Mutating a minibinder against dUTP diphosphatase

The target was dUTP diphosphatase from an Oscillospiraceae bacterium.

Target sequence: MNIIRFIKLDDRAVKPKKSTPGSAAFDMYAVLDSPVEIAAGGKARIPTGIALEQPDSGWVSLLFSRSGMGAEFMISLSNSVGVIDSDYRGEIVVSLKNSSNEVYTVNPGDRVAQLLPIQIPEVSLVEVEELNETNRSEGGFGSTGS

Starting binder sequence: GKYFEFEDEAARQLYETIVFLLKAGGPKYYESARAIAKVMAEEFPEDVMFKGKKLTPEEFLAEIKARQ

Predicted structure:
């Protein structure tokens, strides 16, 4: 069983939770003193009060928008999909972007993002002077694996 | 090529992560790819449509793999 250990950096922090036992991702909750308004076209950084330890160095966590926030309200993460590296021990802070023409309000305790832990392959970069030929980077008969 | 078209940049980034995981090979990374596909089905439903039908995570992965 793969385990993510977490700590609460703030007494108001909420343990990340799956919406259902079958959900792939964990909901992340806002820790705020009061509601935060995100102006039309604006951004805001929303603390979660959570820090994580991945199962080991072969793991990262992806951070992305919740359904409903993106589809109904045009609220997304500022960098689309965030990456929480295996060695990051700082607070998870969700940067939200409001792409609508209306104000969006984040309330204390709101779910503001989803977190998906995934295992990734080890990759090494090796500098070379030439790359193998392919018929195209978009696909076809190439064998580069890129 | 062998690509789904994506309206959302996050969906594109997740798709490319799936492609990477499937190319790295083997069952060891299939569950990571499936977890991402499950998220995409829930959060980006229009980006996993094929001929007007929403694909299940397994169908989506199969289509991606078949187009490699």
């Amino acid at each position: 069983m793969n385990i993510i250990r977490f700590i609460k950096l703030d007494d108001r922090a909420v343990k990340p939770k799956k919406s259902t036992p079958g959900s792939a991702a964990f909901d992340m909750y806002a820790v705020l003193d009061s509601p935060v308004e995100i102006a039309a076209g604006g951004k805001a950084r929303i603390p979660t009060g959570i820090a994580l330890e991945q199962p080991d160095s072969g793991w990262v966590s992806l951070l992305f928008s919740r359904s409903g926030m993106g589809a109904e309200f045009m609220i997304s993460l500022s960098n689309s999909v965030g990456v929480i590296d295996s060695d990051y021990r700082g607070e998870i802070v969700v940067s939200l972007k409001n792409s609508s023409n209306e104000v969006y309000t984040v309330n204390p305790g709101d779910r503001v993002a989803q977190l998906l832990p995934i295992q990734i392959p080890e990759v090494s970069l090796v500098e070379v002077e030439e790359l193998n030929e392919t018929n195209r980077s978009e696909g076809g008969f190439g064998s580069t694996g890129s | 090529g062998k690509y789904f078209e994506f309206e959302d940049e996050a969906a594109r980034q997740l798709y490319e992560t799936i492609v990477f995981l499937l190319k790295a090979g083997g069952p060891k990374y299939y569950e990571s790819a499936r977890a991402i596909a499950k998220v995409m089905a829930e959060e980006f439903p229009e980006d996993v449509m094929f001929k007007g039908k929403k694909l299940t995570p397994e169908e989506f992965l199969a289509e991606i793999k078949a187009r490699q």

Every structure and binding effect described here came from computation, not experiment.

1. The first variant combined K2R and L21M, with the starting design as the reference. Binder Lys2 had no stable target contact, while Leu21 lay against the target's Ile120 and Pro121. The predicted binding verdict was unfavorable. Met21 also reached target Ile118, but binder Ala24 and Ser32 lost packing. Since Arg2 stayed clear of the target, the longer methionine was the likelier cause.

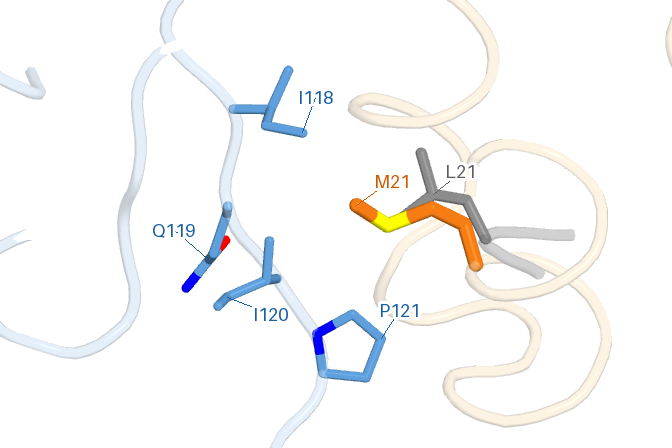
L21M beside target Ile118, Gln119, Ile120 and Pro121, with the old side chain gray, the new one orange and target residues blue. The close-ups each come from a single predicted structure, whose polar contacts are dashed; the discussion ignores those that don't recur across predictions.

2. K28Q replaced a lysine on the binder's second helix that only grazed target Gln119. The change helped predicted binding and became the reference. Gln28 settled against Gln119, suggesting that a shorter, neutral amide suited this polar neighbor.

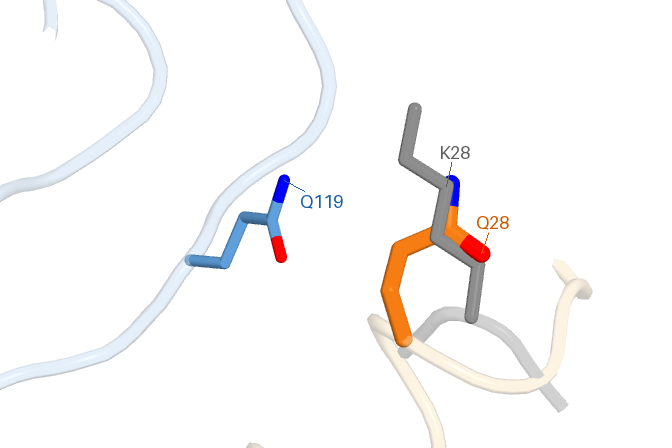
K28Q beside target Gln119.

3. V39W and E43F came together. Binder Val39 rested on target Phe64 and Leu116, while Glu43 touched target Arg66 and hydrogen-bonded to Ser67 and Gln114. The variant was expected to bind less tightly than the reference. Trp39 gained a hydrogen bond to Gln114, but Phe43 could not keep the glutamate's. The binder shifted, and its Glu9 and Gln13 left target Ser80 and Val81, perhaps displaced by the added bulk.

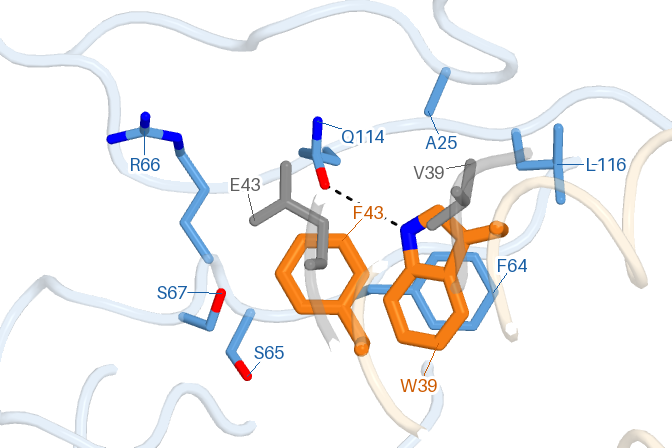
V39W and E43F near target Phe64, Ser67, Gln114 and Leu116.

4. A10E and Y29F altered binder Ala10, which touched target Ser80, and Tyr29, which lay along target Gln119, Ile120 and Pro121. Carrying both, the binder was predicted to attach about as firmly, so the reference stood. Phe29 kept the same partners, and Glu10 added packing and hydrogen bonds to target Ser65 and the Leu77 backbone. The cost of partly burying a charge may have offset those gains.

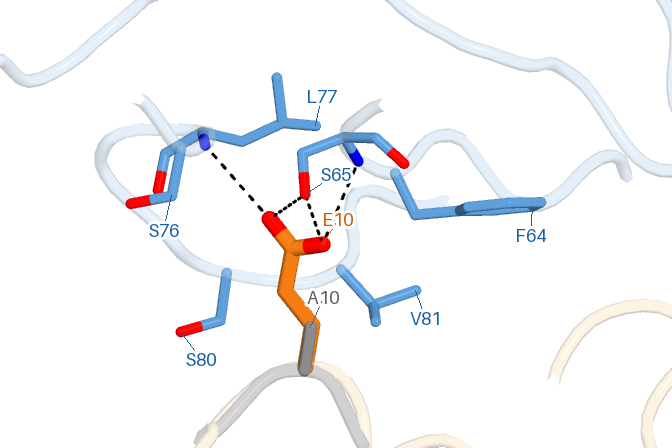
A10E near target Phe64, Ser65, Leu77, Ser80 and Val81.

5. L14N changed a leucine on the binder's first helix that packed against target Val81. The computed verdict was strongly unfavorable, and the variant could not be placed reliably on the target. Asparagine is polar and a poor helix former, so it may have weakened both the hydrophobic contact and the helix.

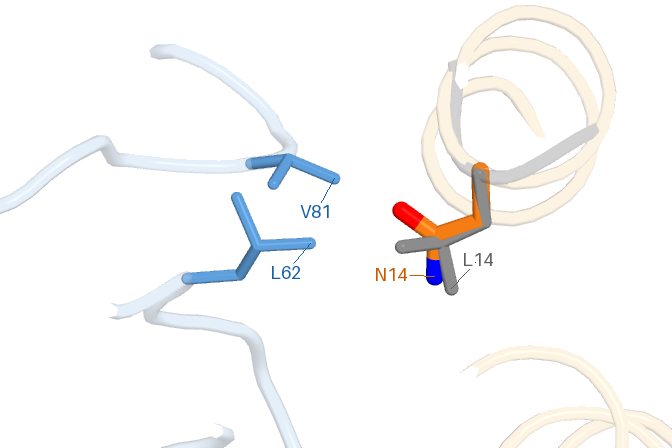
L14N near target Leu62 and Val81, with the variant overlaid on the earlier design's pose.

6. E9K and E43W replaced binder Glu9, which rested on target Ser80, and Glu43, the partner of target Ser67 and Gln114. The pair hurt predicted binding. Lys9 barely reached Ser80. Trp43 touched more of the target and still bonded to Gln114, but lost the hydrogen bonds to Ser67. Either loss could have mattered.

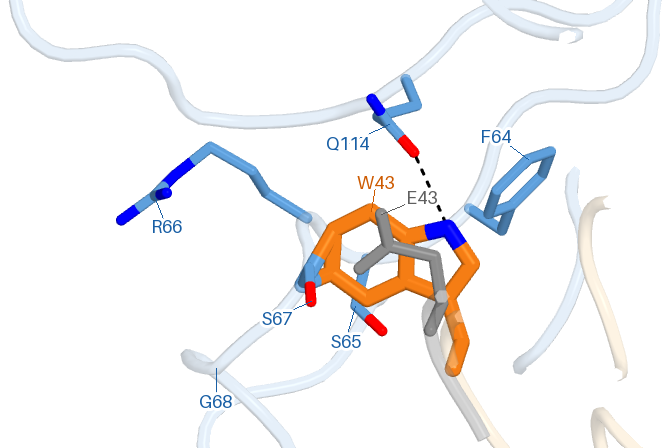
E43W near target Phe64, Ser65, Arg66, Ser67 and Gln114.

7. V39A and E43S shortened the binder side chains facing target Phe64 and Leu116, and Ser67 and Gln114, respectively. This variant was expected to bind more tightly and became the reference. Ala39 kept only Phe64, and Ser43 only a hydrogen bond to Gln114, but binder Leu14 and Phe44 now also packed against Phe64. Together, the smaller residues may have let the binder settle around that ring.

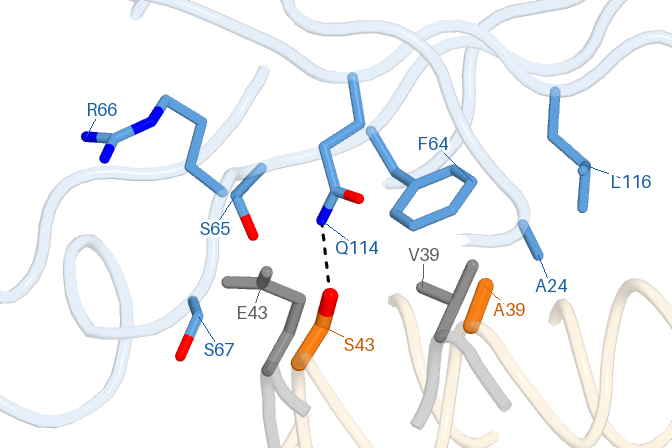
V39A and E43S near target Phe64, Ser67, Gln114 and Leu116.

8. F20L and P27D changed binder Phe20, which covered target Pro121 and Val123, and Pro27, which had no lasting target contact. With these mutations, the binder was predicted to hold less firmly. Neither new residue engaged the target steadily, and binder Gln28 lost target Gln119, although Leu21 picked up Pro121. Losing an aromatic ring against proline was a plausible cause, though P27D may have contributed.

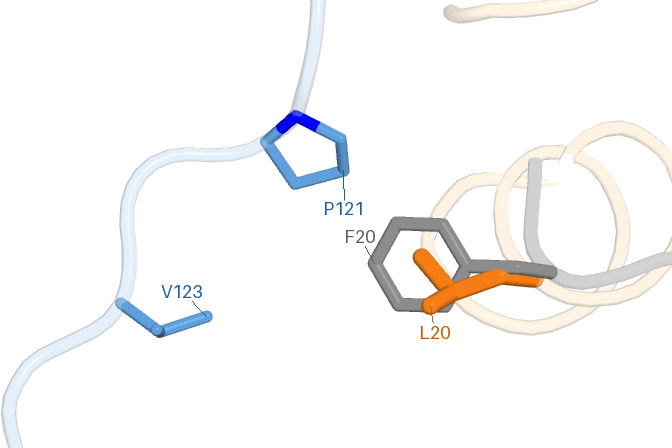
F20L near target Pro121 and Val123.

9. E9N and A39R replaced binder residues touching target Ser80 and Phe64, respectively. The predicted verdict was strongly unfavorable. Arg39 hydrogen-bonded to target Gln114 and the Ser65 backbone, but Asn9 only brushed Ser80. Binder Gln13 lost target Val81, and Ile36 lost Leu116. As with Trp39, a large side chain here may have pried the first helix away.

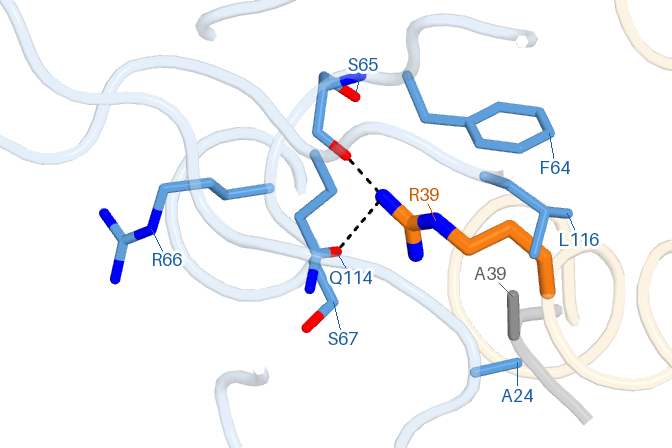
A39R near target Phe64, Ser65, Gln114 and Leu116.

10. A10L and Y29W enlarged binder Ala10, beside target Ser80, and Tyr29, along target Gln119 to Pro121. The pair severely hurt predicted binding. No trustworthy bound arrangement emerged, so contacts could not explain the result, and either mutation might have been responsible.

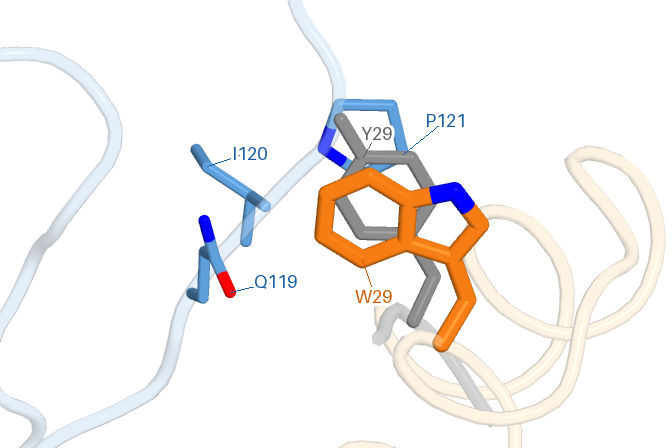
Y29W near target Gln119, Ile120 and Pro121.

11. Y29F alone removed the hydroxyl from the binder ring lying along target Gln119, Ile120 and Pro121. The variant was expected to bind about as well as the reference and was not kept. Phe29 retained all these partners, suggesting that the ring did the work.

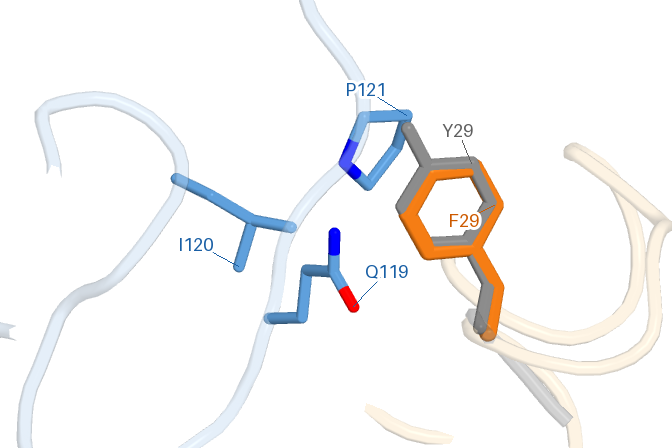
Y29F near target Gln119, Ile120 and Pro121.

12. T17I and K38R changed binder Thr17, which skimmed target Ile118, and Lys38, which touched target Ala24 and hydrogen-bonded to the Gly22 backbone. Carrying both, the binder was predicted to attach more firmly, and it became the reference. Ile17 reached target Leu62, Arg38 kept the lysine's contacts, and binder Glu42 gained a hydrogen bond to target Ser23. Either the hydrophobic packing or the new polar link could have helped.

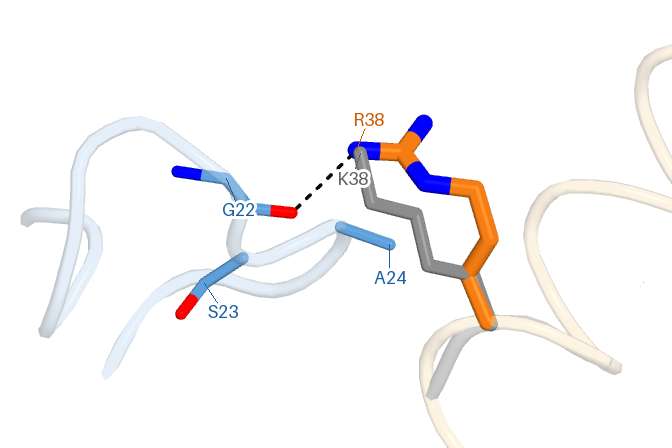
K38R near target Gly22, Ser23 and Ala24.

13. A10Y and A39F put rings in place of the binder alanines touching target Ser80 and Phe64. The computed verdict was strongly unfavorable. Tyr10 added target Val81, and Phe39 added Ala25, Gln114 and Leu116, yet binder Glu9 and Gln13 lost Ser80 and Val81. Every variant with a large residue at position 39 had broken this Gln13 contact, pointing to crowding, although each carried a second mutation.

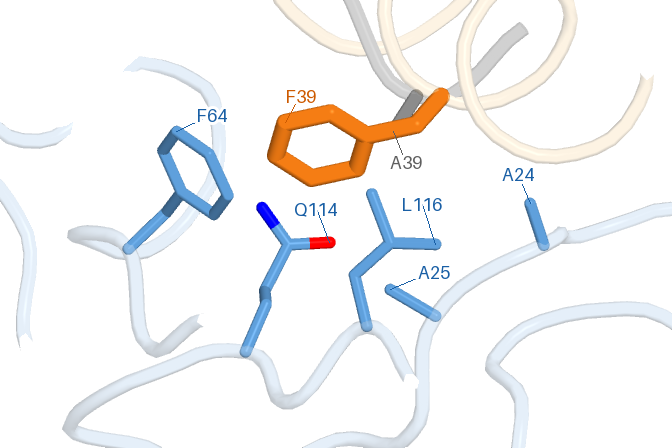
A39F near target Ala25, Phe64, Gln114 and Leu116.

14. E58D shortened a glutamate on the binder's third helix that had no regular contact with the target. The change was roughly neutral for predicted binding and was left out. Asp58 likewise stayed off the interface and preserved the charge, which probably explained the result.

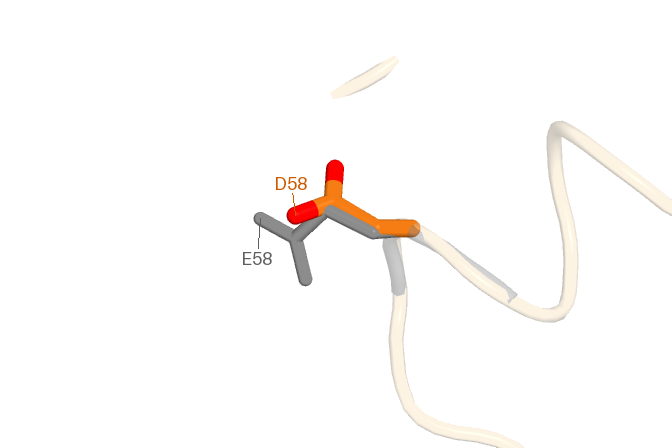
E58D, with no target residue near enough to be drawn.

15. I17W and S43H replaced binder Ile17, against target Leu62, and Ser43, hydrogen-bonded to target Gln114. The variant was expected to bind more tightly and became the reference. Trp17 spanned target Leu62 and Ile118. His43 packed against target Arg66, Ser67 and Gln114 and bonded to both Gln114 and the Ser67 backbone, while binder Glu42 lost its backbone bond to Ser67. Wider hydrophobic coverage and a compact polar ring may both have contributed.

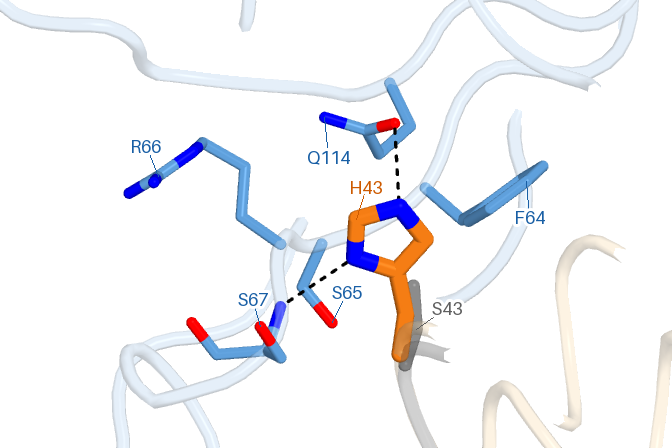
S43H near target Arg66, Ser67 and Gln114.

16. F20M and Q28I changed binder Phe20, on target Pro121, and Gln28, on target Gln119. With this pair, the binder was predicted to attach far less firmly. Ile28 still touched Gln119, but Met20 only grazed Ile120 and Pro121. Binder Trp17 gained target Val60 and Ile120, while His43 lost its bond to the Ser67 backbone. As with F20L, the missing ring was a suspect, though its effect was not isolated.

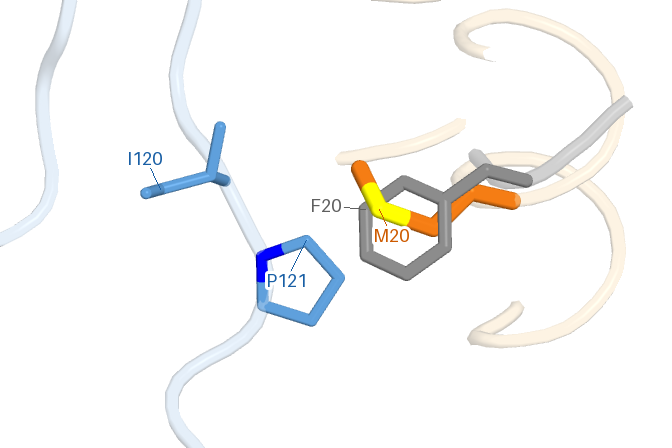
F20M near target Ile120 and Pro121.

The best design was variant 15, which carried T17W, K28Q, K38R, V39A and E43H. It had a confidently modelled interface and was predicted to bind far better than the starting design.

Final binder sequence: GKYFEFEDEAARQLYEWIVFLLKAGGPQYYESARAIARAMAEHFPEDVMFKGKKLTPEEFLAEIKARQ

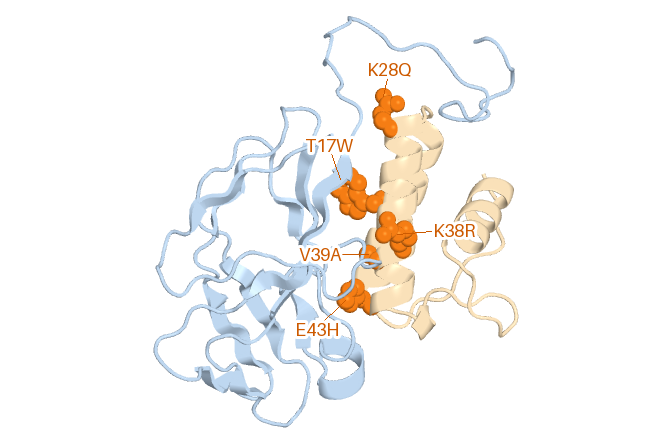
The final complex, with the target pale blue, the binder pale orange and side chains that differ from the start as orange spheres.

Against this target, the predictions favored hydrophobic binder residues over the strand surface: Leu14 on target Phe64 and Val81, Trp17 on Leu62 and Ile118, and Ile36 on Leu62, Leu116 and Ile118. Around target Ile120 and Pro121, they favored Phe20, Leu21 and either tyrosine or phenylalanine at binder position 29.

Polar binder residues suited the edges: Gln13 at the target's Val81 backbone, Gln28 and Ser32 at Gln119, Arg38 and Glu42 at Gly22 and Ser23, and a moderately sized hydrogen-bonding residue such as His43 at Ser67 and Gln114. Binder position 39, facing target Phe64, appeared best kept small.

The predictions argued against asparagine at binder position 14. More tentatively, because these mutations came in pairs, they disfavored bulk at 39, large hydrophobic residues at 10 or 43, and replacing Glu9 or Phe20. Extra contacts at one position often brought no predicted gain when established contacts elsewhere were lost.